The starting design was an antibody Fv directed at an N-acetyltransferase. All structures and binding outcomes described here came from computation, not measurement.

Target sequence: MYLRPILPLDRDPLAHLVRRIENFNTSEVDIALELIDEAVQKKDQSSYKIIVALEPEGEEERILGYICFGKTPMTEHTYDLYWIAVDPERRGRGVGNQLLKAMEESLRHNGGRTIRVETSSRETYDGTLEFYTNTGFIMVGRIPKFYQENDDLIILCKTL

Starting design: VH: QVQLVQSGAEVKKPGSSVKVSCKVSGGDDDDYYINWVRQAPGQGLEWMGRIYPGYVIPNYAQKFQGRVTITADESTSTAYMELSSLRSEDTAVYYCARQDTYDNSIIWGQGTMVTVSS VL: DIQMTQSPSSLSASVGDRVTITCQASQDISNYLNWYQHKPGKAPNLLISDGSNPQTGVPSRFSGSGSGTHFTFTISSLQPEDIATYYCQHDRRGPSWTFGQGTKLEIK

In silico complex, binder last:
């Protein structure tokens, strides 16, 4: 397995990966693809940066997952983690961890000090919250019923 | 016009480390890899690793894993390769090469001679 | 790991001769193979990319062909300045580069 920035050739494989994530509704798929499309089209001018994880599969390479992040507007040293996704059919140990570590290292070298992430408390995202807390994110806010009756906005941060 | 300028020749003792620099000038984007390749006397070309400087994402050849560290400083457009625990067989010319991610064009630095002698 | 086997390891030819160098990959690498000229005291010089794509300013006597596992590099009419070692190199299955062992070309 190795990591690199997104390339235009990754667009269609990433679209296939996103559509296979079992907990994503059509709005979430559309938003994820919009961010992917901007990163591919605008390259180094994109507000969204994407790192992909890959491994050999026969004569081709397979995308195992990706992480999407960007500078938080109106801040000096804060970045948003927008998306982390791992291929549900190829869940192995540490793909998400390796993507997160690569983003953190990139941000440290670029003067980043704070990572912010927003997530839903929906039942289908319980593992997401554990992933963030187990990797050193701290909950700093919760807005009850933000999305709907049983769906809160959870805000976490990590200091770099 | 893109140019790669490497640091000067070095003489090192076994067991020490060397850090070679590669400054990129004259380009108009940051969408490239810097690869590191060496050639020992009488030998072929050998890939050591690479970095994507904009994101600081390195990849290493397995032979050098644990001994090589590749870094970059985007503010100075300079990449670095550090090889530790030097041995006499590490005597070589070390090259950096810029690989454009868009068209895969490759431009080479002038090379840095590193001599490891007891 | 992909291995590149280059043939011959050395070659001697006269000015005006057609020179052919071959490269075999241990696996199918599509057209992801480059050809380099390397002269003593100089950096390697990329001549042909992607099996057959000449670089800007490369003389028309240099050409490449092939795909999959078998690749050929040709100098149609050898010139005195073509004395060098020539390498094939794979660069796009994973992050790593793999070089053939080289072909030393000499002129009689």
């Amino acid at each position: 397995m190795y990591l690199r920035p997104i390339l235009p050739l990754d667009r269609d494989p990433l679209a296939h990966l996103v559509r296979r994530i079992e907990n994503f509704n059509t709005s979430e798929v559309d938003i994820a693809l919009e961010l992917i499309d901007e990163a591919v089209q605008k390259k180094d001018q994109s507000s969204y940066k994407i790192i992909v994880a890959l491994e050999p599969e026969g004569e081709e390479e397979r995308i195992l997952g990706y992480i999407c992040f960007g500078k938080t507007p109106m801040t000096e040293h804060t970045y948003d983690l927008y998306w982390i996704a791992v291929d549900p059919e190829r869940r192995g140990r540490g793909v998400g961890n390796q993507l997160l570590k690569a983003m953190e290292e990139s941000l440290r070298h670029n003067g980043g000090r704070t990572i912010r992430v927003e997530t839903s408390s929906r039942e289908t995202y319980d593992g997401t919250l554990e992933f963030y807390t187990n990797t050193g994110f701290i909950m700093v806010g919760r807005i009850p019923k933000f999305y709907q009756e049983n769906d809160d906005l959870i805000i976490l941060c990590k200091t770099l | 016009q893109v140019q790669l300028v490497q640091s000067g020749a070095e003489v090192k003792k076994p067991g020490s480390s060397v850090k070679v620099s590669c400054k990129v000038s004259g380009g108009d984007d940051d969408d490239y890899y810097i690869n590191w390749v060496r050639q020992a006397p009488g030998q072929g070309l050998e890939w050591m690793g690479r970095i994507y400087p904009g994101y600081v994402i390195p990849n290493y050849a397995q032979k050098f894993q644990g001994r090589v560290t590749i870094t970059a400083d985007e503010s100075t457009s300079t990449a670095y390769m550090e090889l530790s625990s030097l041995r006499s067989e590490d005597t070589a010319v070390y090259y950096c090469a810029r690989q454009d991610t868009y068209d895969n064009s490759i431009i080479w630095g002038q090379g840095t001679m590193v001599t490891v002698s007891s | 790991d992909i291995q590149m086997t280059q043939s011959p390891s050395s070659l001697s030819a006269s000015v005006g001769d057609r020179v052919t160098i071959t490269c075999q990959a241990s696996q199918d690498i599509s057209n992801y193979l480059n050809w380099y000229q390397h002269k003593p005291g100089k950096a390697p010089n990329l001549l042909i990319s992607d099996g057959s794509n000449p670089q800007t300013g490369v003389p028309s006597r240099f050409s490449g062909s092939g795909s999959g596992t078998h690749f050929t590099f040709t100098i149609s009419s050898l010139q005195p300045e073509d004395i060098a070692t020539y390498y094939c190199q794979h660069d796009r299955r994973g992050p790593s580069w793999t070089f053939g062992q080289g072909t030393k070309l000499e002129i009689k």

Binder residues are marked HC (heavy chain) or LC (light chain), and numbering is sequential along each chain. In CDR-H2, HC Tyr52, Tyr55 and Ile57 gathered around target Pro5, the latter two also reaching Ile51, while HC Val56 lay against target His109. HC Tyr102 in CDR-H3 hydrogen-bonded to target Lys43. CDR-L3 met target Tyr2 and the acidic stretch from Gly58 to Glu61.

## Round 1: HC 52 and 56

HC tyrosine 52 to phenylalanine was paired with HC valine 56 to asparagine. The old side chains touched target Pro5 and His109, respectively. In the prediction, the pair made the binder stickier toward the target, and both were carried forward.

Both contacts persisted. Elsewhere, HC Tyr102 gained target Pro8, and LC Arg93 stopped resting against target Glu59. These shifts did not clearly explain the gain, and neither substitution was tested alone.

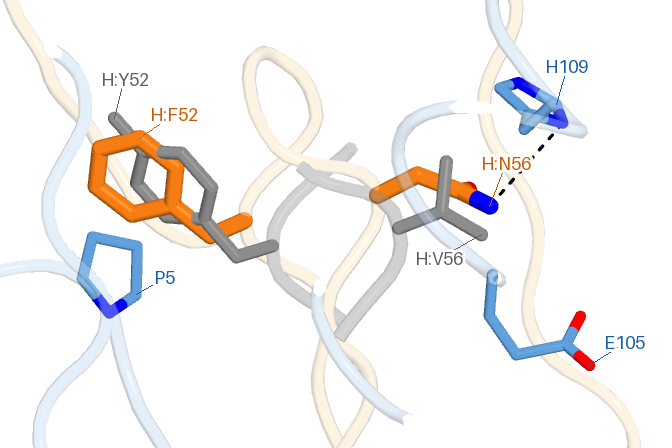
HC tyrosine 52 to phenylalanine and valine 56 to asparagine, with old side chains gray, new ones orange, and target Pro5, Glu105 and His109 blue. Dashes in these pictures mark polar contacts in a single prediction; the discussion ignores those that don't recur across predictions.

## Round 2: HC 55

HC tyrosine 55 to glutamate replaced a ring that lay against target Pro5, Lys49, Ile50 and Ile51. The tyrosine also hydrogen-bonded to the Ile50 backbone and, through its own backbone, to target Ser106. The computed verdict was an impaired binder relative to the best design so far.

Glutamate kept only Pro5 and the Ser106 bond. A charged group probably suited this largely nonpolar patch poorly, despite the nearby lysine.

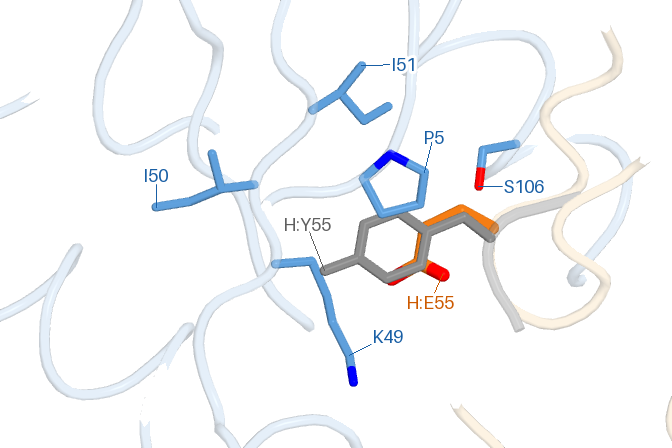
HC tyrosine 55 to glutamate, with target Pro5, Lys49, Ile50, Ile51 and Ser106.

## Round 3: HC 55

HC tyrosine 55 to isoleucine removed the same ring from target Pro5 and Lys49 through Ile51. The model suggested that this left affinity far lower than before.

Isoleucine retained target Pro5, Ile51 and the Ser106 bond but lost Lys49 and Ile50. Hydrophobicity alone was apparently insufficient, and a side chain branching so near the backbone may have fitted badly.

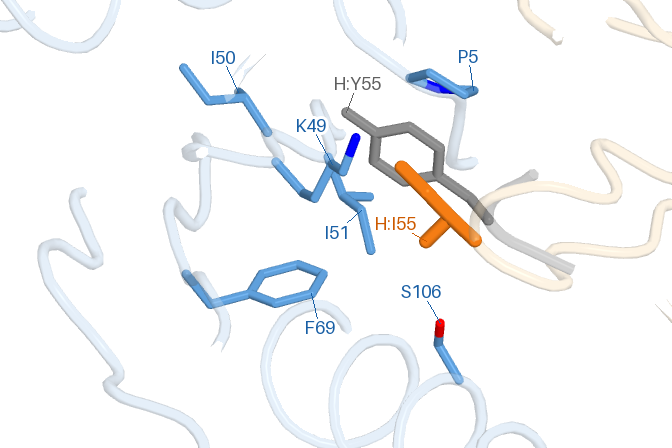
HC tyrosine 55 to isoleucine, with target Pro5, Lys49, Ile50, Ile51, Phe69 and Ser106.

## Round 4: HC 103 and LC 93

HC aspartate 103 to threonine accompanied LC arginine 93 to leucine. The aspartate had no consistent partner, while the arginine hydrogen-bonded to the backbone of target Glu59. The pair left the binder about as sticky in the prediction and was not retained.

HC Thr103 also stayed unengaged, and LC Leu93 lay along target Glu59 and Glu60, perhaps offsetting the lost bond.

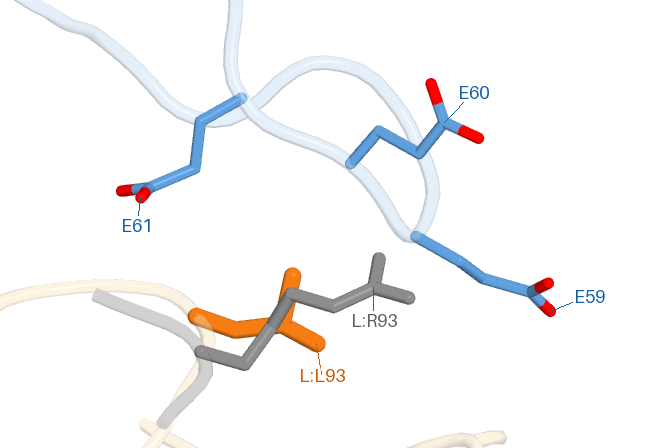
LC arginine 93 to leucine, with target Glu59, Glu60 and Glu61.

## Round 5: HC 102

HC tyrosine 102 to phenylalanine took the hydroxyl from a ring touching target Pro8 and Lys43. The variant was predicted to be an equivalent binder, and tyrosine stayed.

Phenylalanine only grazed Lys43, suggesting that these contacts contributed little at this stage.

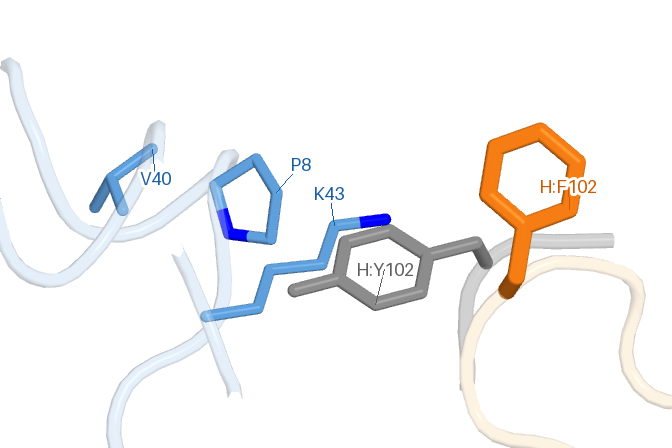
HC tyrosine 102 to phenylalanine, with target Pro8, Val40 and Lys43.

## Round 6: HC 53 and 55

HC proline 53 to valine was combined with HC tyrosine 55 to leucine. The proline made no lasting contact, whereas the tyrosine covered target Pro5 and Lys49 through Ile51. Modelled affinity came out higher than before, and both substitutions were kept.

HC Val53 remained off the target, and HC Leu55 held target Lys49 and the Ser106 bond. Elsewhere, HC Asp31 gained target Asp44 and HC Ile57 gained target Leu3. Removing the rigid proline may have let the loop settle differently around leucine, but their contributions could not be separated.

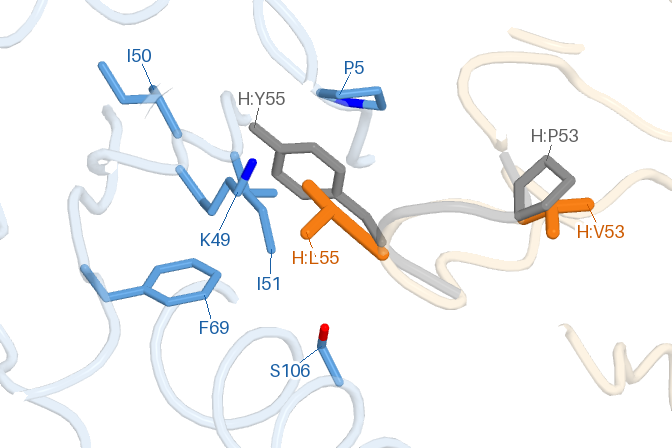
HC proline 53 to valine and tyrosine 55 to leucine, with target Pro5, Lys49, Ile51 and Ser106.

## Round 7: LC 94 and 95

LC glycine 94 to lysine came with LC proline 95 to threonine. The glycine backbone hydrogen-bonded to target Glu61, and the proline rested on target Tyr2. The pair rendered the binder far less sticky in the prediction.

LC Thr95 still met Tyr2, but LC Lys94 found no stable partner. LC Arg93 exchanged its bond to the target Gly58 backbone for a salt bridge with Glu60. The loop's shape may have depended on glycine's flexibility, proline's rigidity or both.

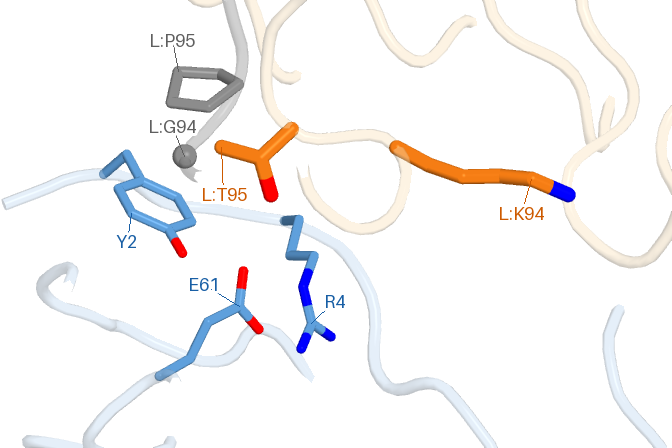
LC glycine 94 to lysine and proline 95 to threonine, with target Tyr2, Arg4 and Glu61.

## Round 8: HC 33 and LC 94

HC tyrosine 33 to phenylalanine, in CDR-H1, joined LC glycine 94 to proline. The tyrosine brushed target Arg4 and Pro5, and the glycine bonded to target Glu61. The predicted result was a poorer binder than the best design so far.

HC Phe33 settled against target Pro5, LC Pro94 met target Tyr2, and HC Asp100 formed a salt bridge with target Lys43. Loss of the Glu61 bond may have outweighed these gains, as proline has no backbone amide hydrogen to donate.

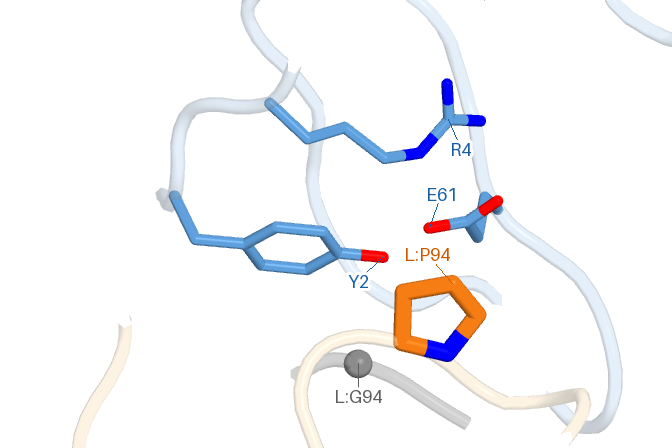
LC glycine 94 to proline, with target Tyr2, Arg4 and Glu61.

## Round 9: HC 101

HC threonine 101 to histidine changed a CDR-H3 residue that only skimmed target Leu7. The model indicated that affinity rose, and histidine was carried forward.

HC His101 hydrogen-bonded to the backbone of target Pro5 and Ile6 and lay against Pro5 and Leu7. HC Tyr102 also gained Leu7. The longer polar side chain probably reached backbone groups that threonine could not.

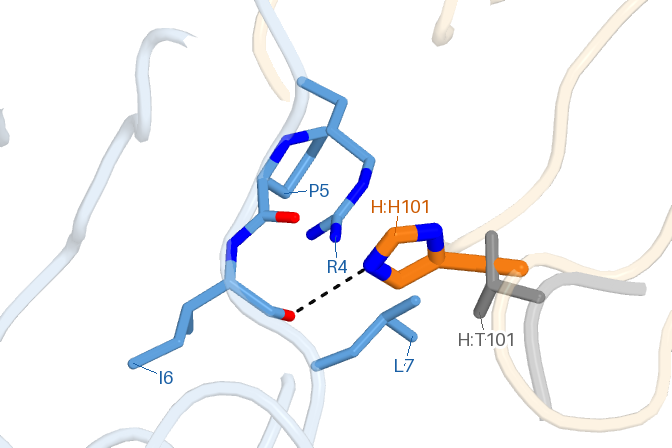
HC threonine 101 to histidine, with target Arg4, Pro5, Ile6 and Leu7.

## Round 10: HC 59 and LC 94

HC asparagine 59 to histidine, in CDR-H2, was tried with LC glycine 94 to proline. The asparagine lightly touched target Tyr2 and Leu3, and the glycine bonded to target Glu61. Together they were computed to make the binder less sticky.

HC His59 made no sustained contact, and LC Pro94 again traded the Glu61 bond for Tyr2. This recurrence implicated the proline, although it was never tested alone.

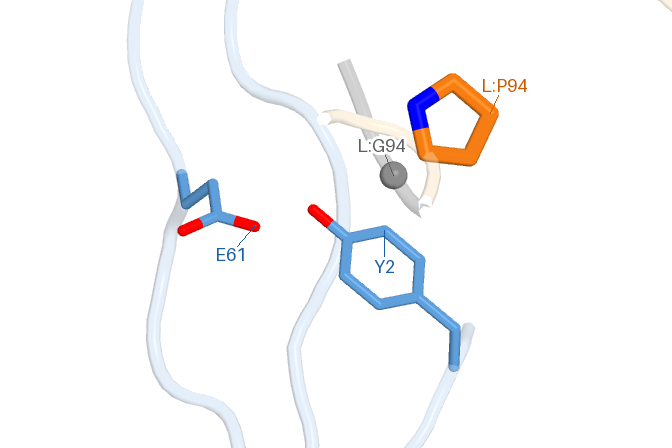
LC glycine 94 to proline, with target Tyr2 and Glu61.

## Round 11: HC 101 and LC 93

HC histidine 101 to tyrosine was paired with LC arginine 93 to aspartate. The histidine engaged target Pro5 through Leu7, while the arginine touched target Pro56 and Glu59 and bonded to the Gly58 backbone. The modelled verdict was a weakened binder.

HC Tyr101 reproduced the histidine's contacts, but LC Asp93 disengaged and LC Gly94 lost its bond to target Glu61. Repulsion between aspartate and the target's glutamates was a plausible cause, though a cost from tyrosine could not be excluded.

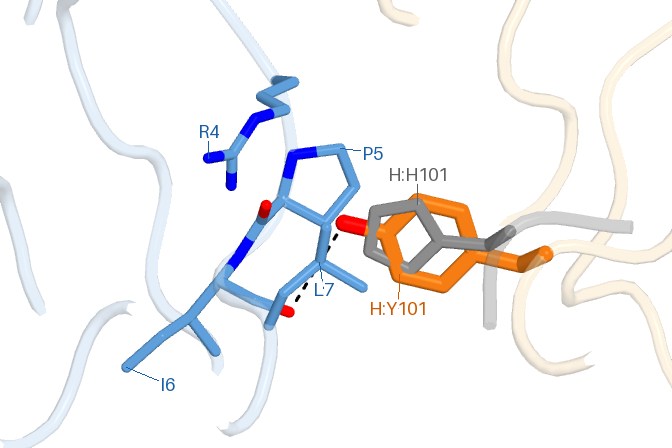
HC histidine 101 to tyrosine, with target Arg4, Pro5, Ile6 and Leu7.

## Round 12: HC 56 and 57

HC asparagine 56 to histidine accompanied HC isoleucine 57 to valine. The asparagine touched target His109, and the isoleucine spanned target Leu3, Arg4, Pro5 and Ile51. Predicted affinity stayed about where it was, and neither was adopted.

HC His56 added a hydrogen bond to His109, while the smaller HC Val57 lost Arg4 and Pro5. The effects may have cancelled.

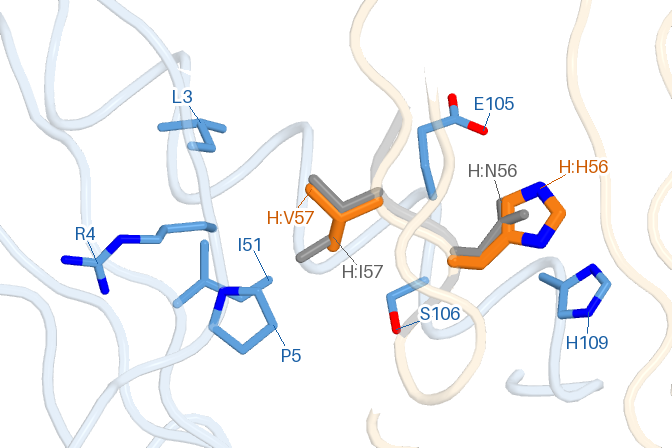
HC asparagine 56 to histidine and isoleucine 57 to valine, with target Leu3, Arg4, Pro5, Ile51 and His109.

## Round 13: LC 93

LC arginine 93 to tyrosine altered the residue contacting target Pro56, Gly58 and Glu59. The binder was predicted to be neither appreciably more nor less sticky, so arginine remained.

Tyrosine bonded to the backbone of target Glu59 and leaned on Glu59 and Glu61. As with leucine, positive charge appeared dispensable here.

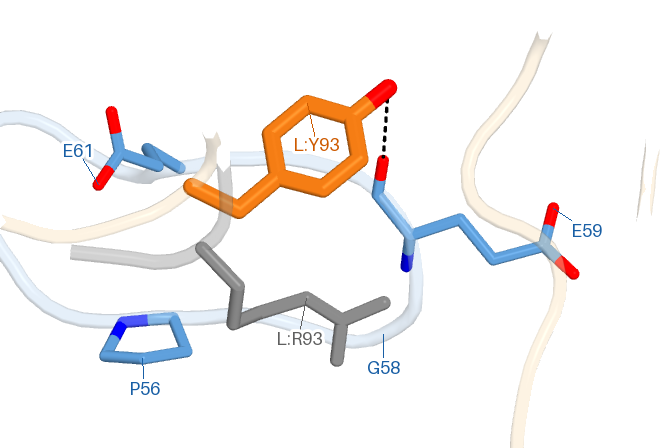
LC arginine 93 to tyrosine, with target Pro56, Gly58, Glu59 and Glu61.

## Round 14: HC 101

HC histidine 101 to arginine replaced the ring that bonded to the backbone of target Pro5 and Ile6 and touched Leu7. The computed verdict was a comparable binder, and histidine was retained.

Arginine kept the Ile6 bond and lay against Pro5, which apparently sufficed despite some contacts lost elsewhere.

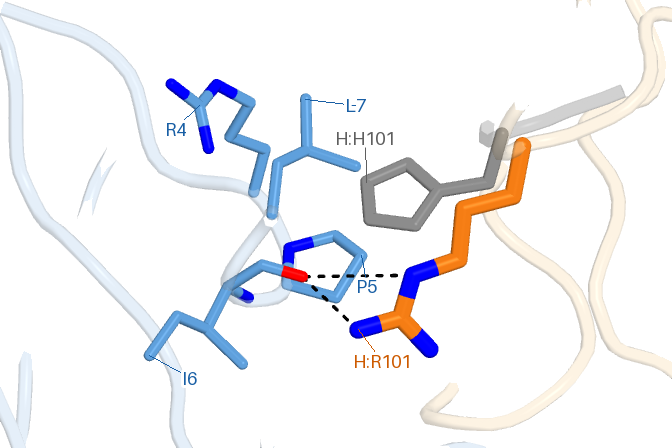
HC histidine 101 to arginine, with target Arg4, Pro5, Ile6 and Leu7.

## Final design and target preferences

The best design overall emerged in round 9 and carried HC Phe52, Val53, Leu55, Asn56 and His101. It was predicted to bind far better than the start, and its interface was modelled with confidence.

Final design: VH: QVQLVQSGAEVKKPGSSVKVSCKVSGGDDDDYYINWVRQAPGQGLEWMGRIFVGLNIPNYAQKFQGRVTITADESTSTAYMELSSLRSEDTAVYYCARQDHYDNSIIWGQGTMVTVSS VL: DIQMTQSPSSLSASVGDRVTITCQASQDISNYLNWYQHKPGKAPNLLISDGSNPQTGVPSRFSGSGSGTHFTFTISSLQPEDIATYYCQHDRRGPSWTFGQGTKLEIK

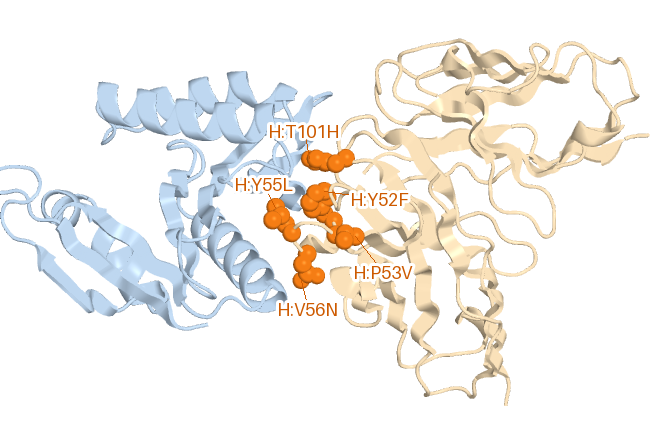
The final complex, with the target pale blue, the binder pale orange and side chains differing from the start as orange spheres.

The predictions favored nonpolar coverage of target Pro5 and Ile51 by the cluster of HC Phe52, Leu55 and Ile57, with HC Asn56 beside target His109. Shape seemed to matter at HC 55, where leucine alongside HC Val53 was preferred, while glutamate and especially isoleucine were disfavored. The only gain traceable to a single substitution lay at HC 101, which favored a side chain able to hydrogen-bond to the target backbone around Ile6. Histidine and arginine served about equally.

On the light chain, the predictions favored keeping LC Gly94 bonded to target Glu61, with LC Pro95 against target Tyr2. LC 93 accepted arginine, leucine or tyrosine. On the evidence of paired substitutions only, they argued against replacing LC Gly94 or placing aspartate at LC 93, beside the target's acidic stretch.